Scientist: The target is Pyridoxamine 5'-phosphate oxidase N-terminal domain-containing protein.

Target sequence: MTQLRPAPPAPRSTTQRREHAQAQLRNRYELWLATGGVAGPHLIPVNYVWDGAQLIMATFEASPTVANLRVNAAARVAVGDHDDVTMIDGTVALVPVGELEPDLAEAFARVSHDPRVMPGLIYLRFRPRRAQVWNGFHEFTNRTVMRDGTWVH

Starting binder: LLSKILKNGGPNMTRKEFKIYMKLIVKAFKNKSLSKLEKFLFFMMFDGMITEEQAEAIIEEFEKEKRK

This is the structural model for those sequences.
């Protein structure tokens, strides 16, 4: 029996989605960062690097983003396109320039600007706690690939 | 002076303060592409640190310096 429109593809497995999320983190360098605090909801695009466990970003110390993070370390990031999303909740530590691991600072400078040569910047160290992955409505169920900071297998 | 300029961001900078800041940005991107500068400025605008007019002025100064 043929449907009036094509059936969607089968949902990816949890293992496939976990591997996809990790590949997106390795192979992309831009994300949307959401914060909330004294400046209210704030959503910005930023460059990042992924070291296998954490995201390193940078922005201006005087920004609404940092003002929010000083009172509320909770943040959400979205990596990928609107239809093929890796969504991650976590916490951000603010790391002064000069206190970040040199290899991470160099990796960030390769994909973005270099906070080490520009005054007024601060690094953001994002630690994932929960991650969800989906590509379209047919993947909305079973989308969680990380819980409590641990990848789901 | 410089630390004060950077703490206040674009909406509160005088013209003189902005010119100093603009030259610092152009210098920091000396060996980077226009595309990387444009992306950085776009992110600055989203985070409220510069205006569109300020971003356009920085791009113009960058292109002027590349022609030298």
């Amino acid at each position: 029996m043929t449907q009036l429109r094509p059936a969607p593809p089968a949902p990816r497995s949890t293992t496939q989605r976990r591997e996809h999320a990790q590949a997106q983190l390795r192979n992309r360098y831009e994300l949307w960062l959401a914060t909330g605090g004294v400046a209210g909801p704030h959503l910005i695009p930023v460059n990042y690097v992924w070291d296998g466990a954490q995201l390193i970003m940078a922005t201006f110390e005087a920004s609404p983003t940092v003002a929010n993070l000083r009172v509320n370390a909770a943040a959400r990031v979205a990596v990928g396109d609107h239809d093929d999303v890796t969504m991650i909740d976590g916490t951000v530590a603010l790391v002064p320039v000069g206190e970040l691991e040199p290899d991470l600072a160099e990796a960030f400078a390769r994909v973005s600007h270099d906070p080490r040569v520009m005054p007024g910047l601060i690094y953001l160290r994002f630690r994932p706690r929960r991650a969800q992955v989906w590509n379209g409505f047919h993947e909305f169920t079973n989308r969680t690939v990380m819980r409590d900071g641990t990848w789901v297998h | 002076l410089l630390s004060k300029i950077l703490k206040n961001g674009g909406p509160n900078m005088t013209r003189k303060e902005f010119k100093i800041y603009m030259k610092l940005i152009v210098k920091a991107f000396k060996n980077k592409s226009l595309s990387k500068l444009e992306k950085f400025l776009f992110f600055m605008m989203f985070d409220g640190m510069i205006t569109e007019e300020q971003a356009e002025a920085i791009i113009e100064e960058f292109e002027k310096e590349k022609r030298k």

Colleague: All structures and outcomes here are computed, so the rankings reflect predictions rather than measured affinities.

Scientist: What does F43→L/M44→E do to the binder?

Colleague: It ranks worse. In the binder's third helix, F43 lies against target E30, P45, V46 and N47, and M44 against target F60. The mutant cannot be placed reliably. A charge beside that aromatic ring may be costly, but the two mutations can't be separated.

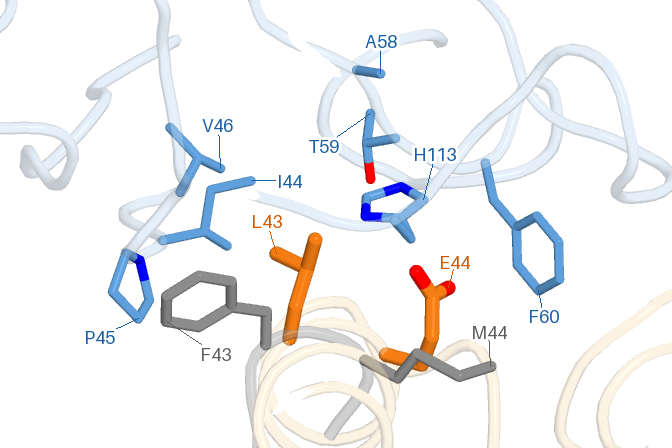
F43→L/M44→E near target P45, V46 and F60, with old side chains gray, new ones orange and target residues blue. Each close-up shows one of several predicted models, with close polar atoms joined by dashes; only those that persist from model to model count as bonds in the text.

Scientist: And D47→E, in the same helix?

Colleague: Predicted binding is improved, making this the best design so far. D47 hydrogen-bonds to target H42, T59 and T65 and touches I44. Glutamate keeps all that, adds a hydrogen bond to S63 and packs against F60 and S63. Its extra carbon probably lets the acid settle better among these polar groups, although binder K32 and K36 lose bonds to the target backbone.

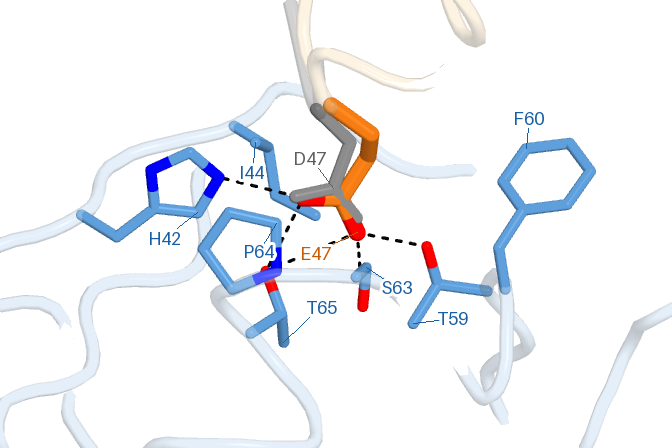
D47→E among target H42, T59, S63 and T65.

Scientist: With E47 in place, what about L6→K/F40→W?

Colleague: The modelled interaction gets weaker. L6, in the first helix, rests on target P119 and G120, while lysine finds no lasting contact. At binder position 40, tryptophan keeps phenylalanine's contacts with target F60, H113 and M118 and also reaches L121. Either the lost leucine or the bulkier ring could be responsible.

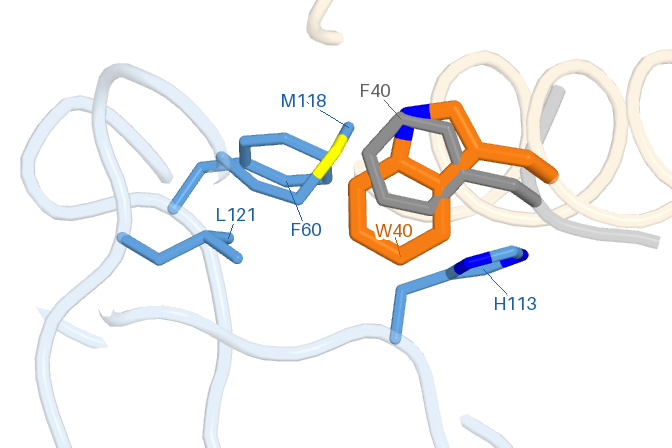
F40→W beside target F60, H113, M118 and L121.

Scientist: How does M49→H fare?

Colleague: Predicted affinity falls. From the loop after the third helix, M49 lies across target F60, A62 and S63. Histidine keeps only F60, and binder L24 loses target P119. A flexible, nonpolar chain seems to follow this surface better than a polar ring.

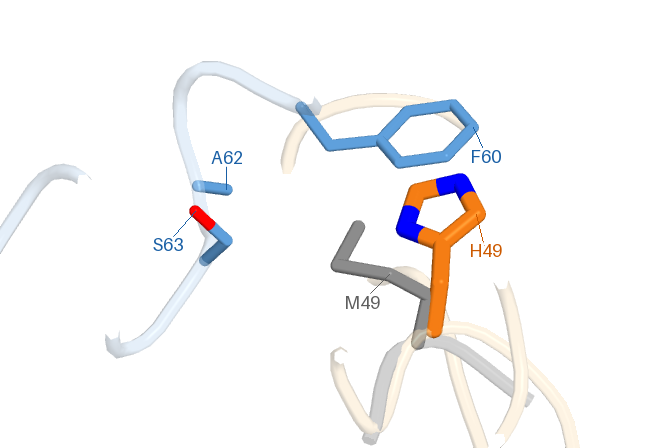
M49→H near target F60, A62 and S63.

Scientist: What happens with L6→Q/F40→A?

Colleague: That mutant ranks far worse and has no dependable binding pose. It replaces the leucine on target P119 and G120 with a polar residue and removes the ring against target F60, H113 and M118. Losing hydrophobic packing is a plausible cause, though each mutation's share is unknown.

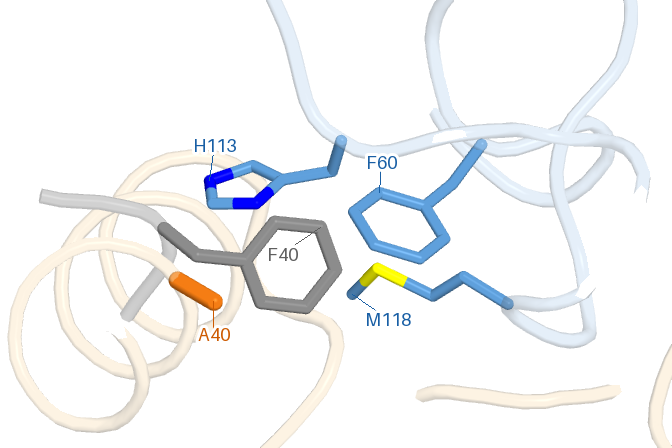
F40→A facing target F60, H113 and M118.

Scientist: What about E47→R?

Colleague: Predicted binding is sharply reduced, and the pose becomes uncertain. Glutamate can accept hydrogen bonds from target H42, T59, S63 and T65. Arginine is larger, positive and a donor, so it probably cannot stand in.

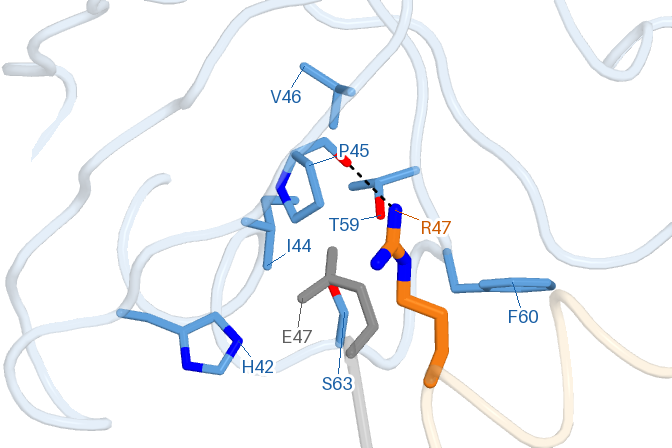
E47→R near target H42, T59 and S63.

Scientist: And K7→R/F43→Y?

Colleague: Predicted binding is essentially unchanged, so neither mutation is kept. Either residue at binder position 7 only grazes the target near A62. F43 packs against target V46, T59 and F60, whereas tyrosine lies against P45, V46 and N47 and hydrogen-bonds to E30 and N47. Binder K32 and K36 also gain bonds to the target backbone, so extra hydrogen bonds don't guarantee a better ranking.

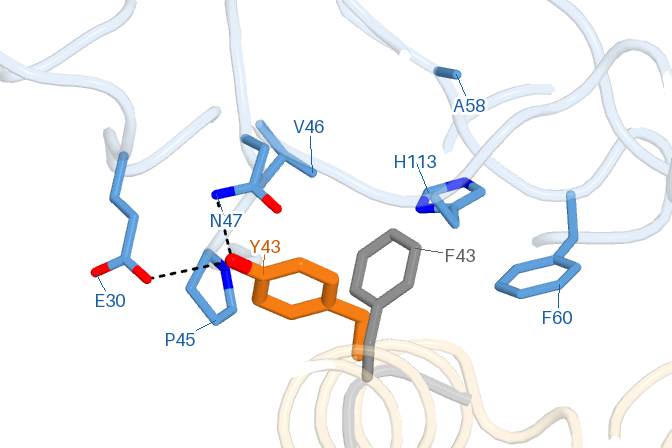
F43→Y beside target E30, P45, V46 and N47.

Scientist: Where does F40→V/E47→K land?

Colleague: It is expected to be a much weaker binder, with no trustworthy pose. Valine offers less surface to target F60, H113 and M118, and lysine reverses the charge facing target H42, T59 and T65. The latter echoes arginine, but both mutations may contribute.

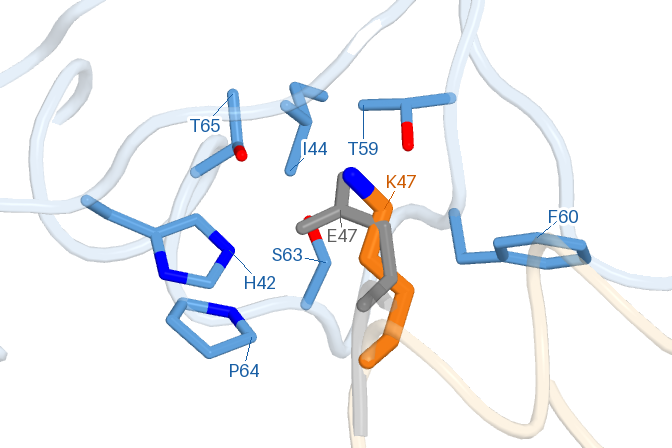
E47→K laid onto the earlier design's pose, near target H42, T59 and T65.

Scientist: How about M44→V/M49→V?

Colleague: This ranks worse. Both valines still touch target F60, but V49 loses target A62 while keeping S63, and binder L6 slips off target P119. Short, branched side chains may lack methionine's reach at one or both positions.

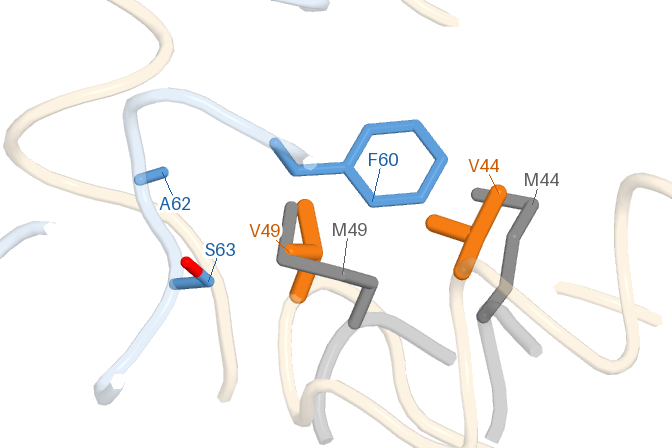
M44→V/M49→V near target F60, A62 and S63.

Scientist: What comes of F43→N/Q54→R?

Colleague: Predicted affinity rises substantially, and this becomes the best design so far. Where F43 packs against target V46, T59 and F60, asparagine only brushes the surface. Binder position 54, in the fourth helix, has no persistent target contact before or after. Binder K32 gains hydrogen bonds to the backbone of target A109 and S112 and packs against H113. Removing the ring might let the binder settle differently, but the contacts don't explain so large a gain or say which mutation supplies it.

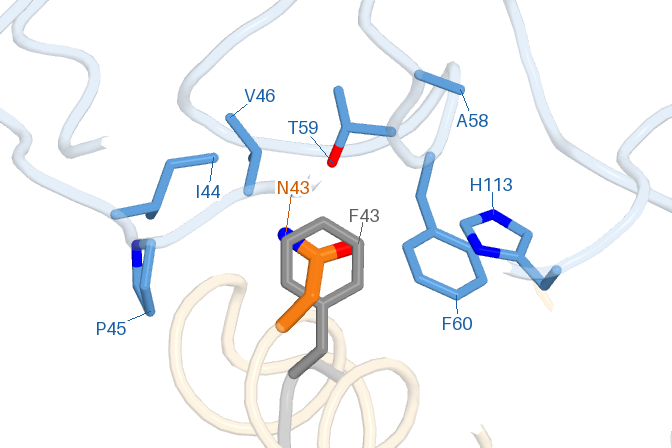
F43→N near target V46, T59 and F60.

Scientist: Carrying N43, E47 and R54 forward, what does F46→A/M49→V do?

Colleague: Predicted binding is reduced. Binder F46 covers target I44 and P45, while alanine reaches only I44. V49 keeps target F60 but again loses A62. Both mutations trim nonpolar contact, so either could matter.

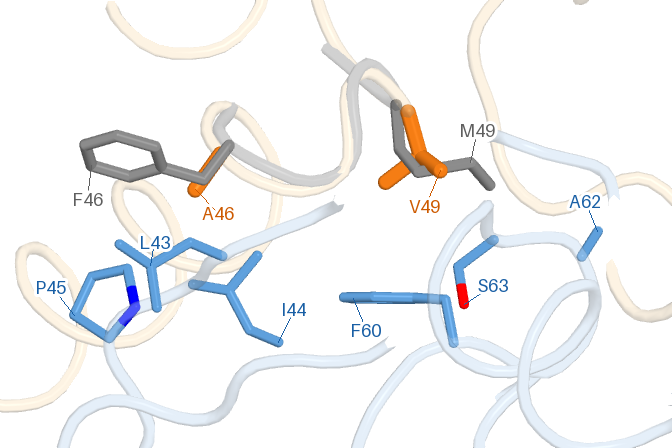
F46→A/M49→V near target I44, P45, F60 and A62.

Scientist: And M44→Y/E47→R?

Colleague: The mutant ranks far worse, with no reliable placement. It alters the packing against target F60 and removes the acid bonded to target H42, T59 and T65. Arginine alone has a similar effect, so this says little about tyrosine.

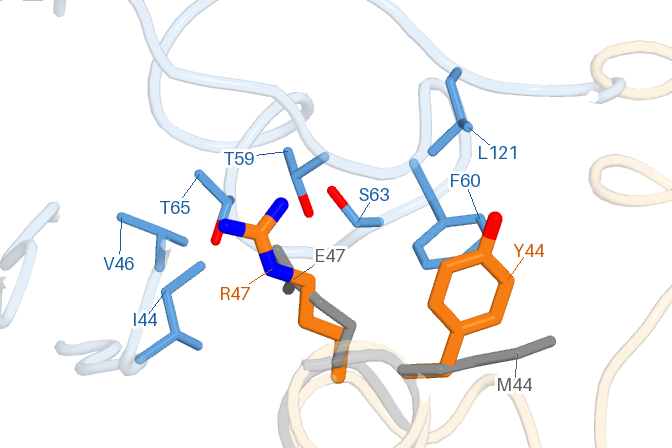
M44→Y/E47→R laid onto the earlier design's pose, near target T59, F60 and T65.

Scientist: What about S3→N/N43→F?

Colleague: The modelled interaction gets much weaker. S3, in the first helix, skims target P119, and N3 has no stable contact. The restored F43 packs against target V46, T59 and F60, but binder K32, K36 and K39 lose their packing against target H113, V111 and E30, respectively. R54 is still present, so it cannot secure the earlier gain in this mutant.

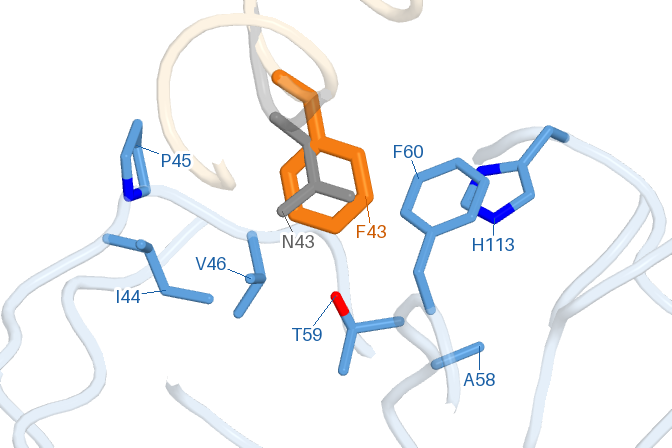
N43→F beside target V46, T59 and F60.

Scientist: How does F40→M compare?

Colleague: It is expected to be a weaker binder. Methionine touches the same target residues, F60, H113 and M118, and binder N43 even gains a hydrogen bond to target T59. Phenylalanine's flat, rigid ring may simply fit that patch better.

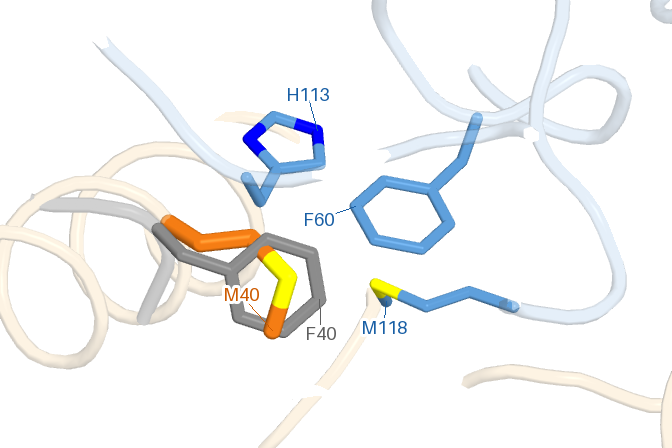
F40→M against target F60, H113 and M118.

Scientist: And E47→N?

Colleague: Predicted affinity falls steeply. Asparagine still hydrogen-bonds to target T59 and T65 and packs against I44, S63 and P64, but the bond to H42 disappears. Binder K32 also loses its packing against target H113. Since the similarly short aspartate does reach H42, the missing negative charge probably matters.

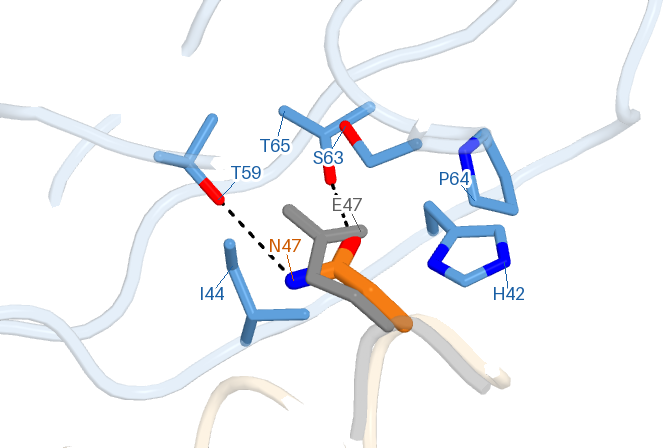
E47→N among target H42, T59 and T65.

Scientist: What does S3→N do by itself?

Colleague: It ranks about the same and isn't kept. Serine skims target P119, and asparagine skims P119 and G120. Binder F46 picks up target W32 without a clear benefit. This points to N43→F as the cause of the large drop when the two are combined.

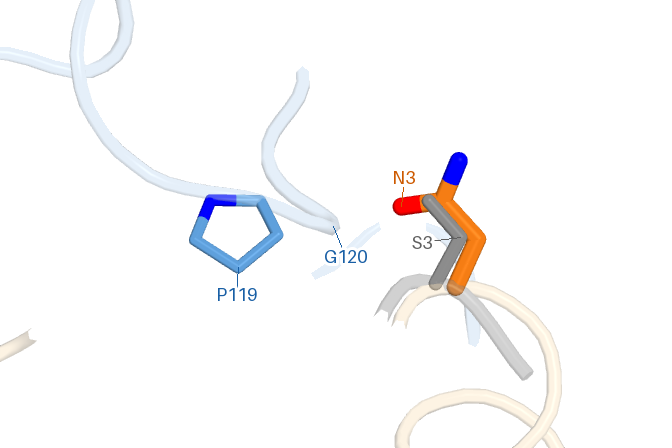
S3→N near target P119 and G120.

Scientist: What happens with F46→S/E47→H?

Colleague: Predicted binding is greatly reduced, and no pose is convincing. Serine removes the ring over target I44 and P45, while histidine replaces the acid at target H42, T59 and T65. Either loss could unsettle this end of the helix.

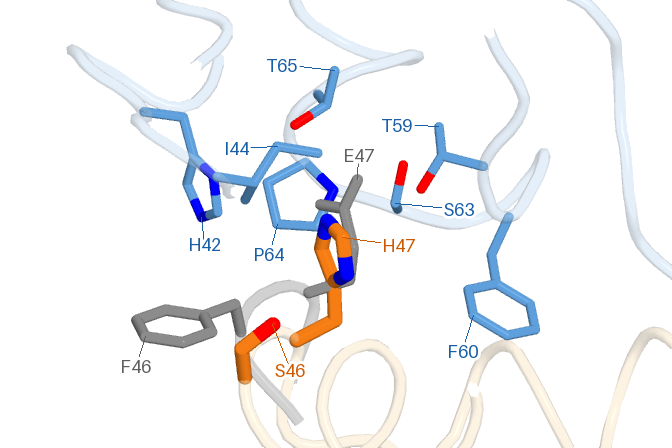
F46→S/E47→H near target H42, I44, T59 and T65.

Scientist: And E47→Y?

Colleague: That ranks far worse, and the binder's position is unresolved. Tyrosine can hydrogen-bond, but its bulky, neutral ring probably cannot reproduce glutamate's fit among target H42, T59 and T65.

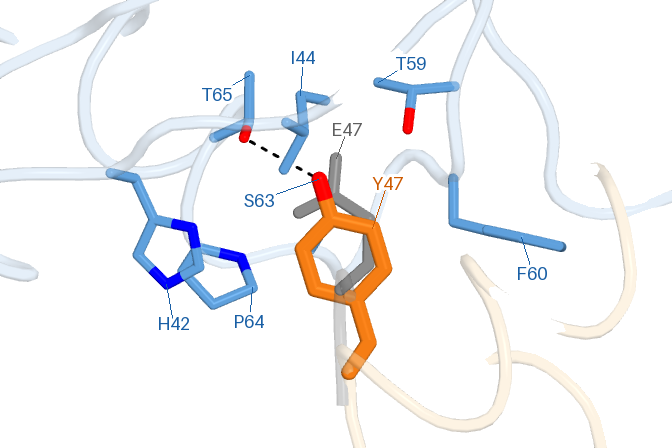
E47→Y near target H42, T59 and T65.

Scientist: How does L2→N/K32→R fare?

Colleague: Predicted affinity holds roughly level, so neither is kept. Binder position 2 loses its contact with target P119. In the loop before the third helix, R32 keeps lysine's hydrogen bonds to the backbone of target A109 and S112, though not its packing against H113. Both side chains can donate to backbone carbonyls, which may explain the tolerance.

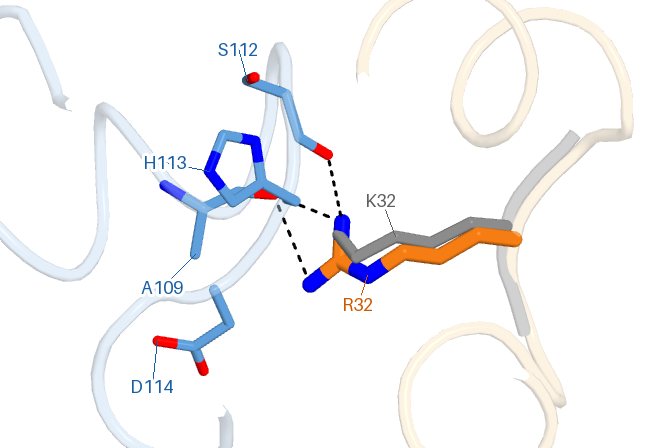
K32→R near target A109, S112 and H113.

Scientist: Which design is best overall?

Colleague: The one carrying F43→N/D47→E/Q54→R. It ranks far better than the start, and its interface is predicted with confidence.

Final binder: LLSKILKNGGPNMTRKEFKIYMKLIVKAFKNKSLSKLEKFLFNMMFEGMITEERAEAIIEEFEKEKRK

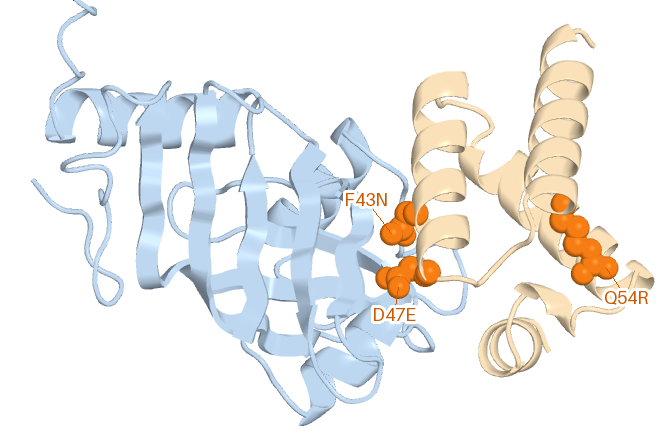
The final complex, with the target pale blue, the binder pale orange and side chains that differ from the start as orange spheres.

Scientist: So what does this target want from a binder?

Colleague: Most clearly, the predictions favor an acid at binder position 47, with glutamate ahead of aspartate, bonded to target H42, T59 and T65. Every neutral or positive replacement tried there comes with a large predicted loss.

Around it, they favor nonpolar packing: F40 against target F60, H113 and M118, and M49 across target F60 and A62. Binder M44 on target F60, F46 on target I44 and P45, and L6 on target P119 also look worth keeping, though they are only changed alongside other residues. Binder K32 bonds to the target backbone, a role arginine appears able to fill, while positions 2, 3 and 7 seem tolerant.

At binder position 43, the predictions favor small, polar asparagine over phenylalanine despite its lighter contact, and R54 has no demonstrated role of its own. They argue against losing the acid, shrinking the hydrophobic contacts or assuming that more contact means a better fit.